Designing a minibinder against a bacterial tRNA-uridine aminocarboxypropyltransferase

The starting design is a helical minibinder of 89 residues that lies across helices and loops of its target, a bacterial tRNA-uridine aminocarboxypropyltransferase. All structures and binding outcomes here are computed predictions, with no experimental measurements behind them.

Target sequence: MPPRAARPPRCTRCNLAKHLCLCAEVPQVETRTRFVFLQHVMEVSKRSNTGGVAAIALSNAKLLIHGSMAGTLDMEILSEPGTWLLFPDGPTAPPDAPPPRQVVVLDANWSQARRMTQRLPELRALPRLVLPPPEPGLLMLREPSHPAGMSTLDAVARAVALLEGPEVAAPLARLAALRVRRIADCGTLN

Starting binder: QLSDEELLEKLDEIEEEHKDSGKFGKVIAFQIKIFRKQLEEDEYDPDFILEVILELIKFKDVKELIEYMYDFLGLDDEEMKELMKIVNQ

Computed backbone of the complex, before any changes:
Amino acid sequence: MPPRAARPPRCTRCNLAKHLCLCAEVPQVETRTRFVFLQHVMEVSKRSNTGGVAAIALSNAKLLIHGSMAGTLDMEILSEPGTWLLFPDGPTAPPDAPPPRQVVVLDANWSQARRMTQRLPELRALPRLVLPPPEPGLLMLREPSHPAGMSTLDAVARAVALLEGPEVAAPLARLAALRVRRIADCGTLN
Amino acid sequence: QLSDEELLEKLDEIEEEHKDSGKFGKVIAFQIKIFRKQLEEDEYDPDFILEVILELIKFKDVKELIEYMYDFLGLDDEEMKELMKIVNQ
């Protein structure tokens, strides 16, 4: 039997096939707000993941991996004052609270993210940062009743726009759009 | 690095080895079905898929395996519904 064709090589940073690689296009975005990415272990090697690229683009970011079989993760950073969680439901901030000093971003599919908010004490009580709906409506956070929702990179770009202004967020928004175009031009994530 | 063909052969072997393992074997087969689809969709490298499956077969208790798949592999609600239907038939 003939051997199967080898898979195309992948960029080790952005995880796209090398001919689709975005690393030369990744901006460095400075924010006052720290972003803490809590990446589910199943996202680490996932070809469609955008959380890794978002974490690379933000100079004020930290990446933590949740669910590793190799050990437990120190979540103490999530206890710092002024920490909010980017998630559509849960506790609201007190009236007149200042903007968050840091935002936790769940880099996971919806089922994983929902379960993380329910099972991790460090997340359960955090005030939520809720994004306004994209037009038309809340497709980004909806489970499977609609085609492809908002990626982690898209959600982060919108969070930065909300917290820091559209000018600060613009390079992230452009990166998200570039990724979509590059994948669409090839017709595949390969 | 495993080729797709090498992975598929190993997945076949693992399914065969567990075909008579009752509920545990059915749960392993169900996760392998998901990974076959994800391989076709090019979501994960073959090496990663094998690494995960080899950890799953180390479980001794089917309830703990199902909880791990729910909590850490993140099966969605439809997948969990299908899995529990298979397990409870």

The binder's Asp4, Asp42 and Asp45 form salt bridges with a group of target arginines: Arg4, Arg7, Arg10 and Arg47. Binder Phe35, Tyr44, Phe48 and Leu73 gather around target Met42. Farther along, the binder's fourth helix and the residues after it meet target Met69, Arg114, Arg115 and Arg119.

Trial 1. E43D/Y70F edits two binder sites. Loop residue Glu43 rests against target Lys46 and hydrogen-bonds to Arg47 and Ser48, while Tyr70, in helix 4, lies against target Arg115 and hydrogen-bonds to it through the backbone. Following E43D/Y70F, the binder is predicted to bind more weakly. Asp43 adds a salt bridge to target Lys46, but Phe70 lacks the hydrogen bond to Arg115. Binder Tyr44 also loses its hydrogen bond to target Met42, and binder Asp45 its salt bridge to Arg47. These losses may outweigh the gain, though neither edit can be blamed alone.

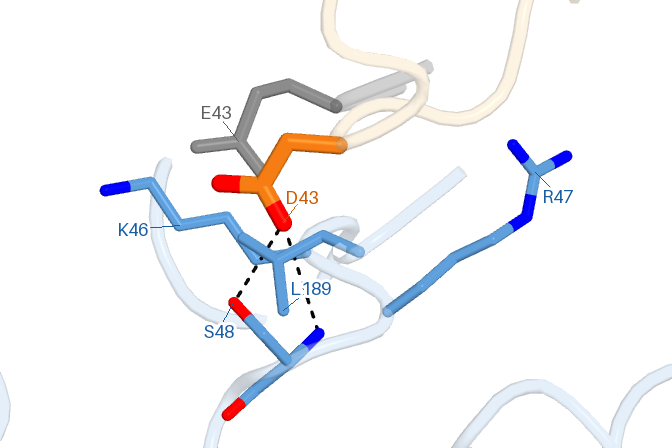
E43D beside target Lys46, Arg47 and Ser48, with the old side chain in gray, the new one in orange and target residues in blue. Throughout, dashed lines are the polar contacts of just the one model drawn; some don't hold up in repeat predictions, and the text doesn't count them.

Trial 2. G74E adds an acidic side chain at a binder loop glycine that only grazes target Asn109, Ser111, Gln112 and Arg115. The variant and the running best are predicted to bind about equally, so the edit is not kept. Glu74 reaches target Met42 and Gln112, hydrogen-bonds to Asn109 and forms a salt bridge with Lys46. It also comes close to target Glu43, where repulsion may offset the new contacts.

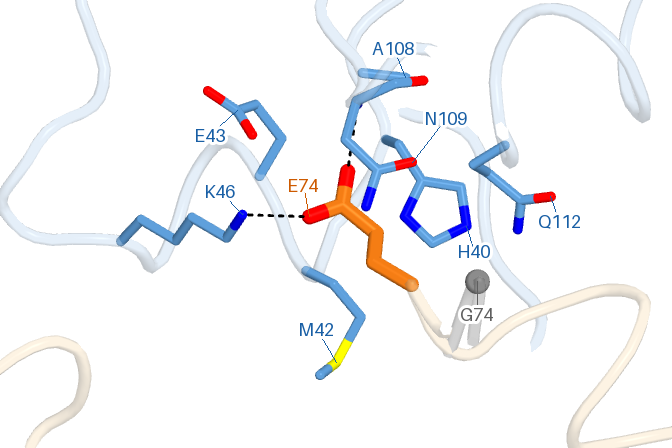
G74E among target Met42, Glu43, Lys46, Asn109 and Gln112.

Trial 3. D45E lengthens a binder loop aspartate that pairs with target Arg47. In this variant, predicted recognition of the target is about equal to that of the running best. Glu45 reaches both Arg47 and Arg10 on the target, while binder Phe35 loses touch with target Met42. An extra salt bridge may be worth little here, since water competes for charged groups.

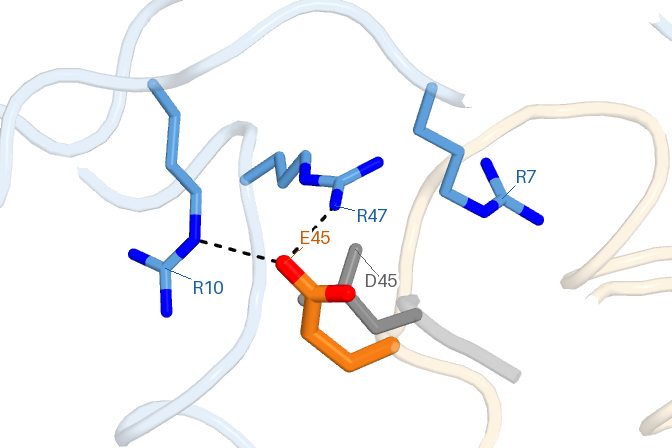
D45E with target Arg7, Arg10 and Arg47.

Trial 4. Y70R puts a positive charge in place of the binder tyrosine that lies against target Arg115. Computed against the running best, the outcome is negative for binding. Arg70 keeps the backbone hydrogen bond but sits near target Arg115 and Arg119, so repulsion is the likely cost. Binder contacts with target Met42 and Met69 also thin out.

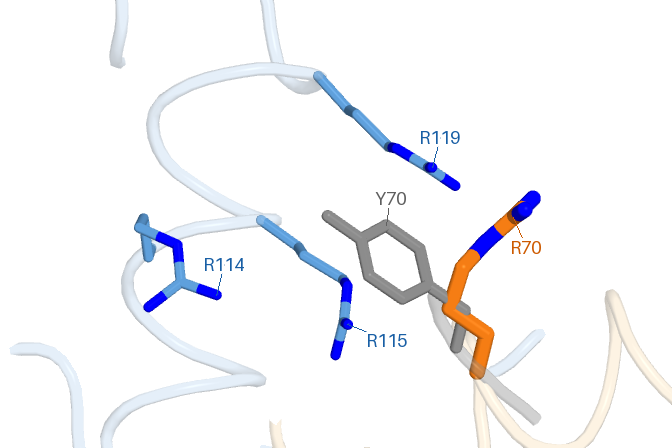
Y70R near target Arg114, Arg115 and Arg119.

Trial 5. D42E extends the binder loop aspartate that pairs with target Arg7 and Arg10. The edit has little effect on predicted binding. Glu42 gives up those salt bridges, lying against target Arg7 and hydrogen-bonding to Asn190 instead. The exchange appears roughly even.

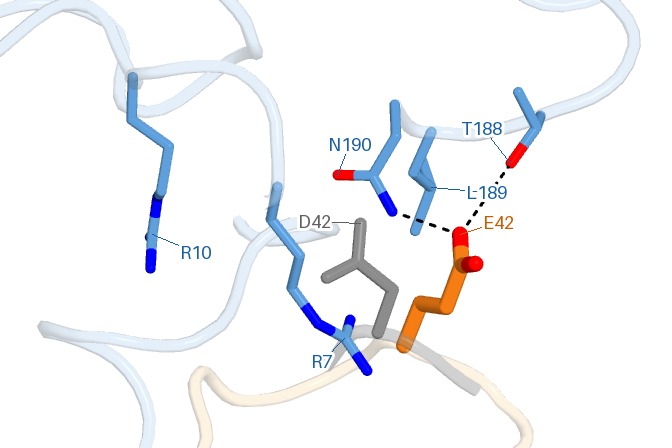
D42E near target Arg7, Arg10 and Asn190.

Trial 6. E55S shortens a glutamate in binder helix 3 that touches target Met69. Carrying E55S, the modelled complex appears about as stable as the running best. Ser55 still touches the methionine, which suggests that this contact needs neither the length nor the charge of glutamate.

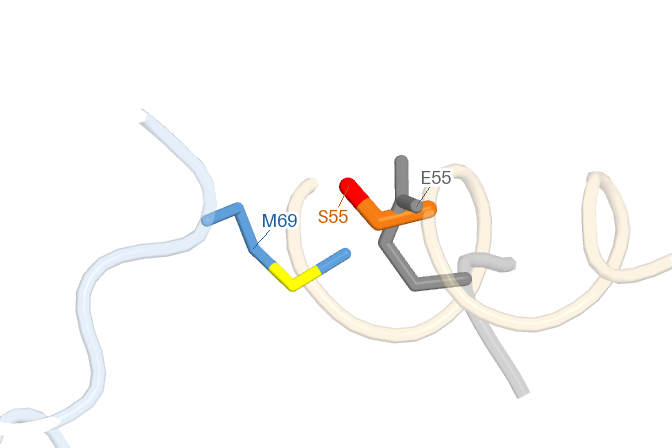
E55S next to target Met69.

Trial 7. E43P places a proline in the binder loop, where Glu43 contacts target Lys46, Arg47 and Ser48. Following E43P, the binder is expected to bind about as strongly as before. The binder shifts on the target, and Pro43 settles against Arg7 and Arg47, keeping the backbone hydrogen bond to Arg47 but losing the bond to Ser48. Binder Asp42 swaps target Arg7 for Lys46. With several basic partners nearby, the loop seems able to rearrange at little cost.

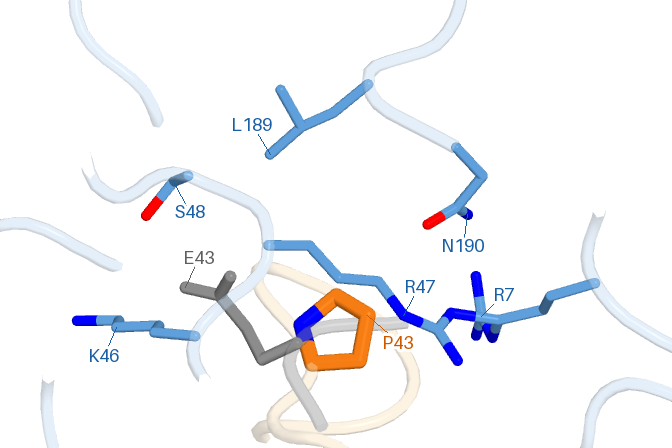
E43P with target Arg7, Lys46, Arg47 and Ser48.

Trial 8. D76P replaces a binder loop aspartate that only brushes target Ser111 and Arg115. Set against the running best, the variant is predicted to bind about the same. Pro76 is just as peripheral, so there is probably little to gain or lose at this position.

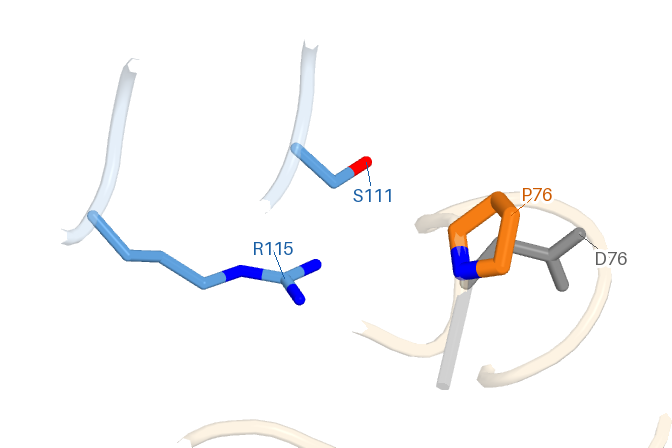
D76P near target Ser111 and Arg115.

Trial 9. L75W enlarges a binder loop residue whose backbone hydrogen-bonds to target Arg115. Predicted recognition of the target stays about level with the running best, which is still the starting design. Trp75 keeps that bond and adds no contact, presumably because this position works through its main chain.

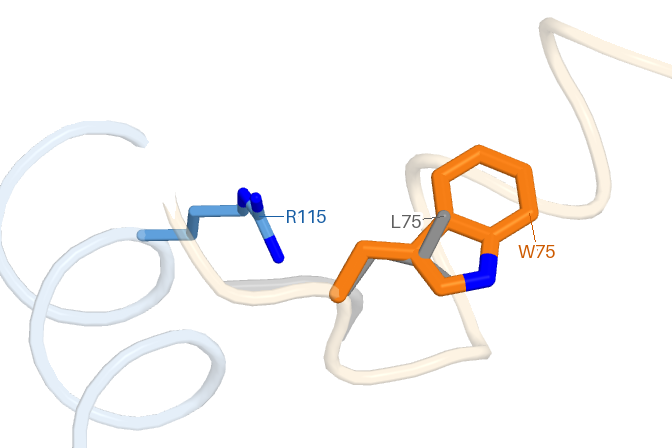
L75W beside target Arg115.

Trial 10. Y70E/G74E makes two binder positions acidic: the tyrosine against target Arg115 and the glycine near target Asn109. The computed outcome is positive for binding, and this variant becomes the running best. Glu70 keeps the backbone bond to Arg115 and adds a salt bridge with target Arg119. Glu74 sits much as in trial 2, also reaching target His40 and Ala108, and binder Asp77 gains hydrogen bonds to target Ser111. Since G74E alone made little difference, Y70E appears to matter, either by itself or together with Glu74. An acid plausibly suits the arginines that seemed to repel Arg70.

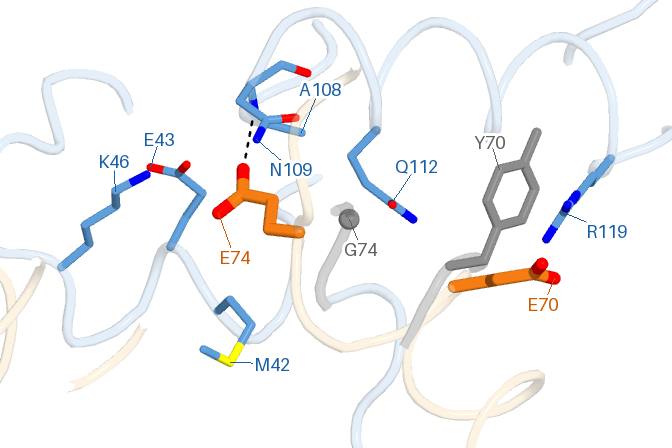
Y70E/G74E with target Met42, Glu43, Lys46, Asn109, Gln112 and Arg119.

Trial 11. L73M changes the binder loop leucine that rests on target Met42. The edit improves predicted binding and is carried forward. Met73 makes only light contact with target His40 and Met42, so the contacts do not explain the gain. An unbranched, more flexible side chain may simply fit the loop more easily.

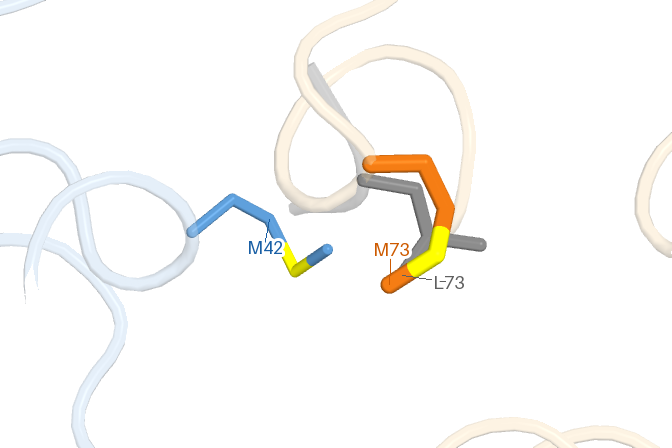
L73M next to target Met42.

Trial 12. F35I/E74K replaces binder Phe35, which touches target Met42 from helix 2, and reverses the charge of binder Glu74, which pairs with target Lys46 and hydrogen-bonds to Asn109. Carrying both edits, the modelled complex appears far less stable than the running best. The binder cannot be placed reliably, so its new contacts are unknown. Lys74 could be repelled by target Lys46, and Ile35 could cover Met42 less well or disturb the binder's fold, but the effects cannot be separated.

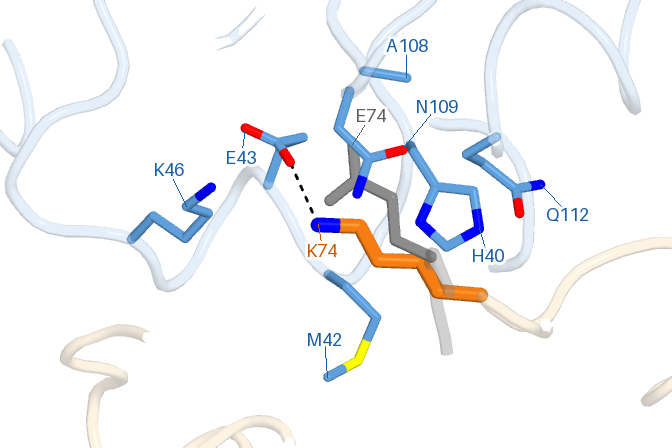
E74K among target His40, Met42, Glu43, Lys46, Asn109 and Gln112.

Trial 13. L39Q/D77H alters binder Leu39, in helix 2, whose backbone hydrogen-bonds to target Arg7, and binder Asp77, in helix 5, which bonds to target Ser111 and pairs with Arg114. Following these edits, the binder is predicted to bind far more weakly. Again no dependable binding position emerges. Histidine lacks the negative charge that pairs with Arg114, and a polar glutamine might unsettle helix 2. Either or both could be responsible.

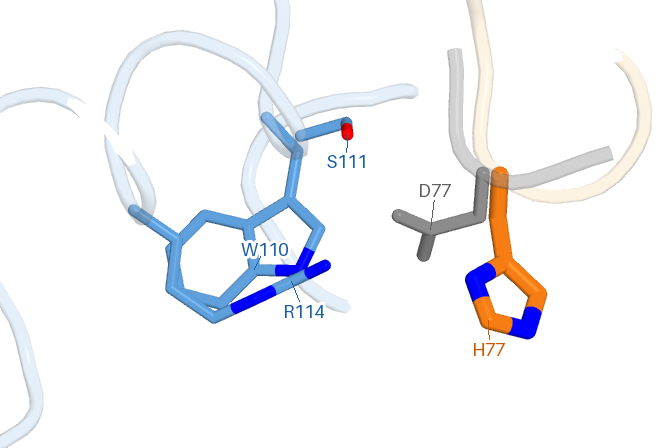
D77H near target Trp110, Ser111 and Arg114, with the variant laid onto the earlier design's pose.

Trial 14. E41R reverses the charge of a residue in binder helix 2 that has no lasting contact with the target. Compared with the running best, the variant is predicted to bind more weakly. Arg41 makes no lasting contact either, so direct interactions offer no explanation. Longer-range repulsion from this arginine-rich surface is one possibility.

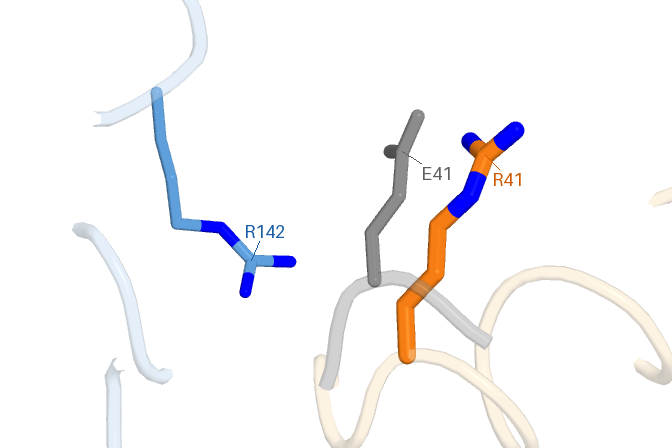
E41R with target Arg142.

Trial 15. F72G removes the aromatic side chain in binder helix 4 that lies against target His66 and Gly67. Predicted recognition of the target is improved over the running best, and the edit is kept. Gly72 itself only skims the target, but other binder residues gain contacts: Phe59 meets target Met69, Tyr68 hydrogen-bonds to the backbone of target Gly67, and the Glu70 backbone bonds to target Arg119. Removing the ring may let this part of the binder seat more closely.

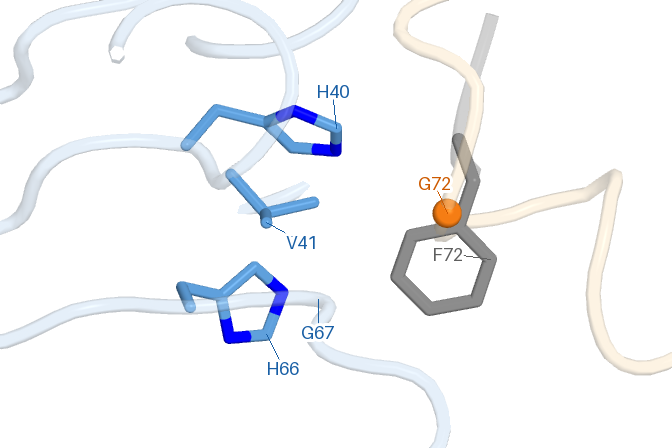
F72G near target His40, Val41, His66 and Gly67.

The best design overall carries Y70E/F72G/L73M/G74E, all in helix 4 and the loop after it. It is predicted to bind far better than the starting design, and its interface is modelled with confidence.

Final binder: QLSDEELLEKLDEIEEEHKDSGKFGKVIAFQIKIFRKQLEEDEYDPDFILEVILELIKFKDVKELIEYMEDGMELDDEEMKELMKIVNQ

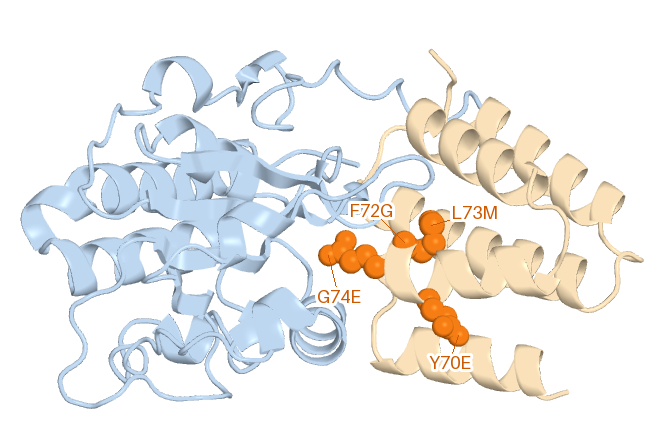
The final complex, with the target in pale blue, the binder in pale orange and the side chains that differ from the start as orange spheres.

Against this target, the predictions favor an acidic binder face with a hydrophobic patch. Binder Asp4, Asp42 and Asp45 meet the target's Arg4, Arg7, Arg10 and Arg47, while binder Asp77 pairs with target Arg114 and Arg115. Binder Phe35, Tyr44, Phe48 and Met73 cover target Met42, and binder Phe59 and Tyr68 lie against target Met69.

Where helix 4 runs into its loop, the favored binder combination is glutamate at 70 near target Arg119, glycine at 72, methionine at 73 and glutamate at 74, reaching target Lys46 and Asn109. Binder positions 55, 75 and 76 tolerate the quite different side chains tried, and lengthening the acids at 42 or 45 brings no predicted benefit. The predictions argue against arginine at binder positions 41 and 70 and against the bulky phenylalanine at 72. They also favor keeping binder Phe35, Leu39, Glu74 and Asp77, although the large losses at those sites come only from paired edits.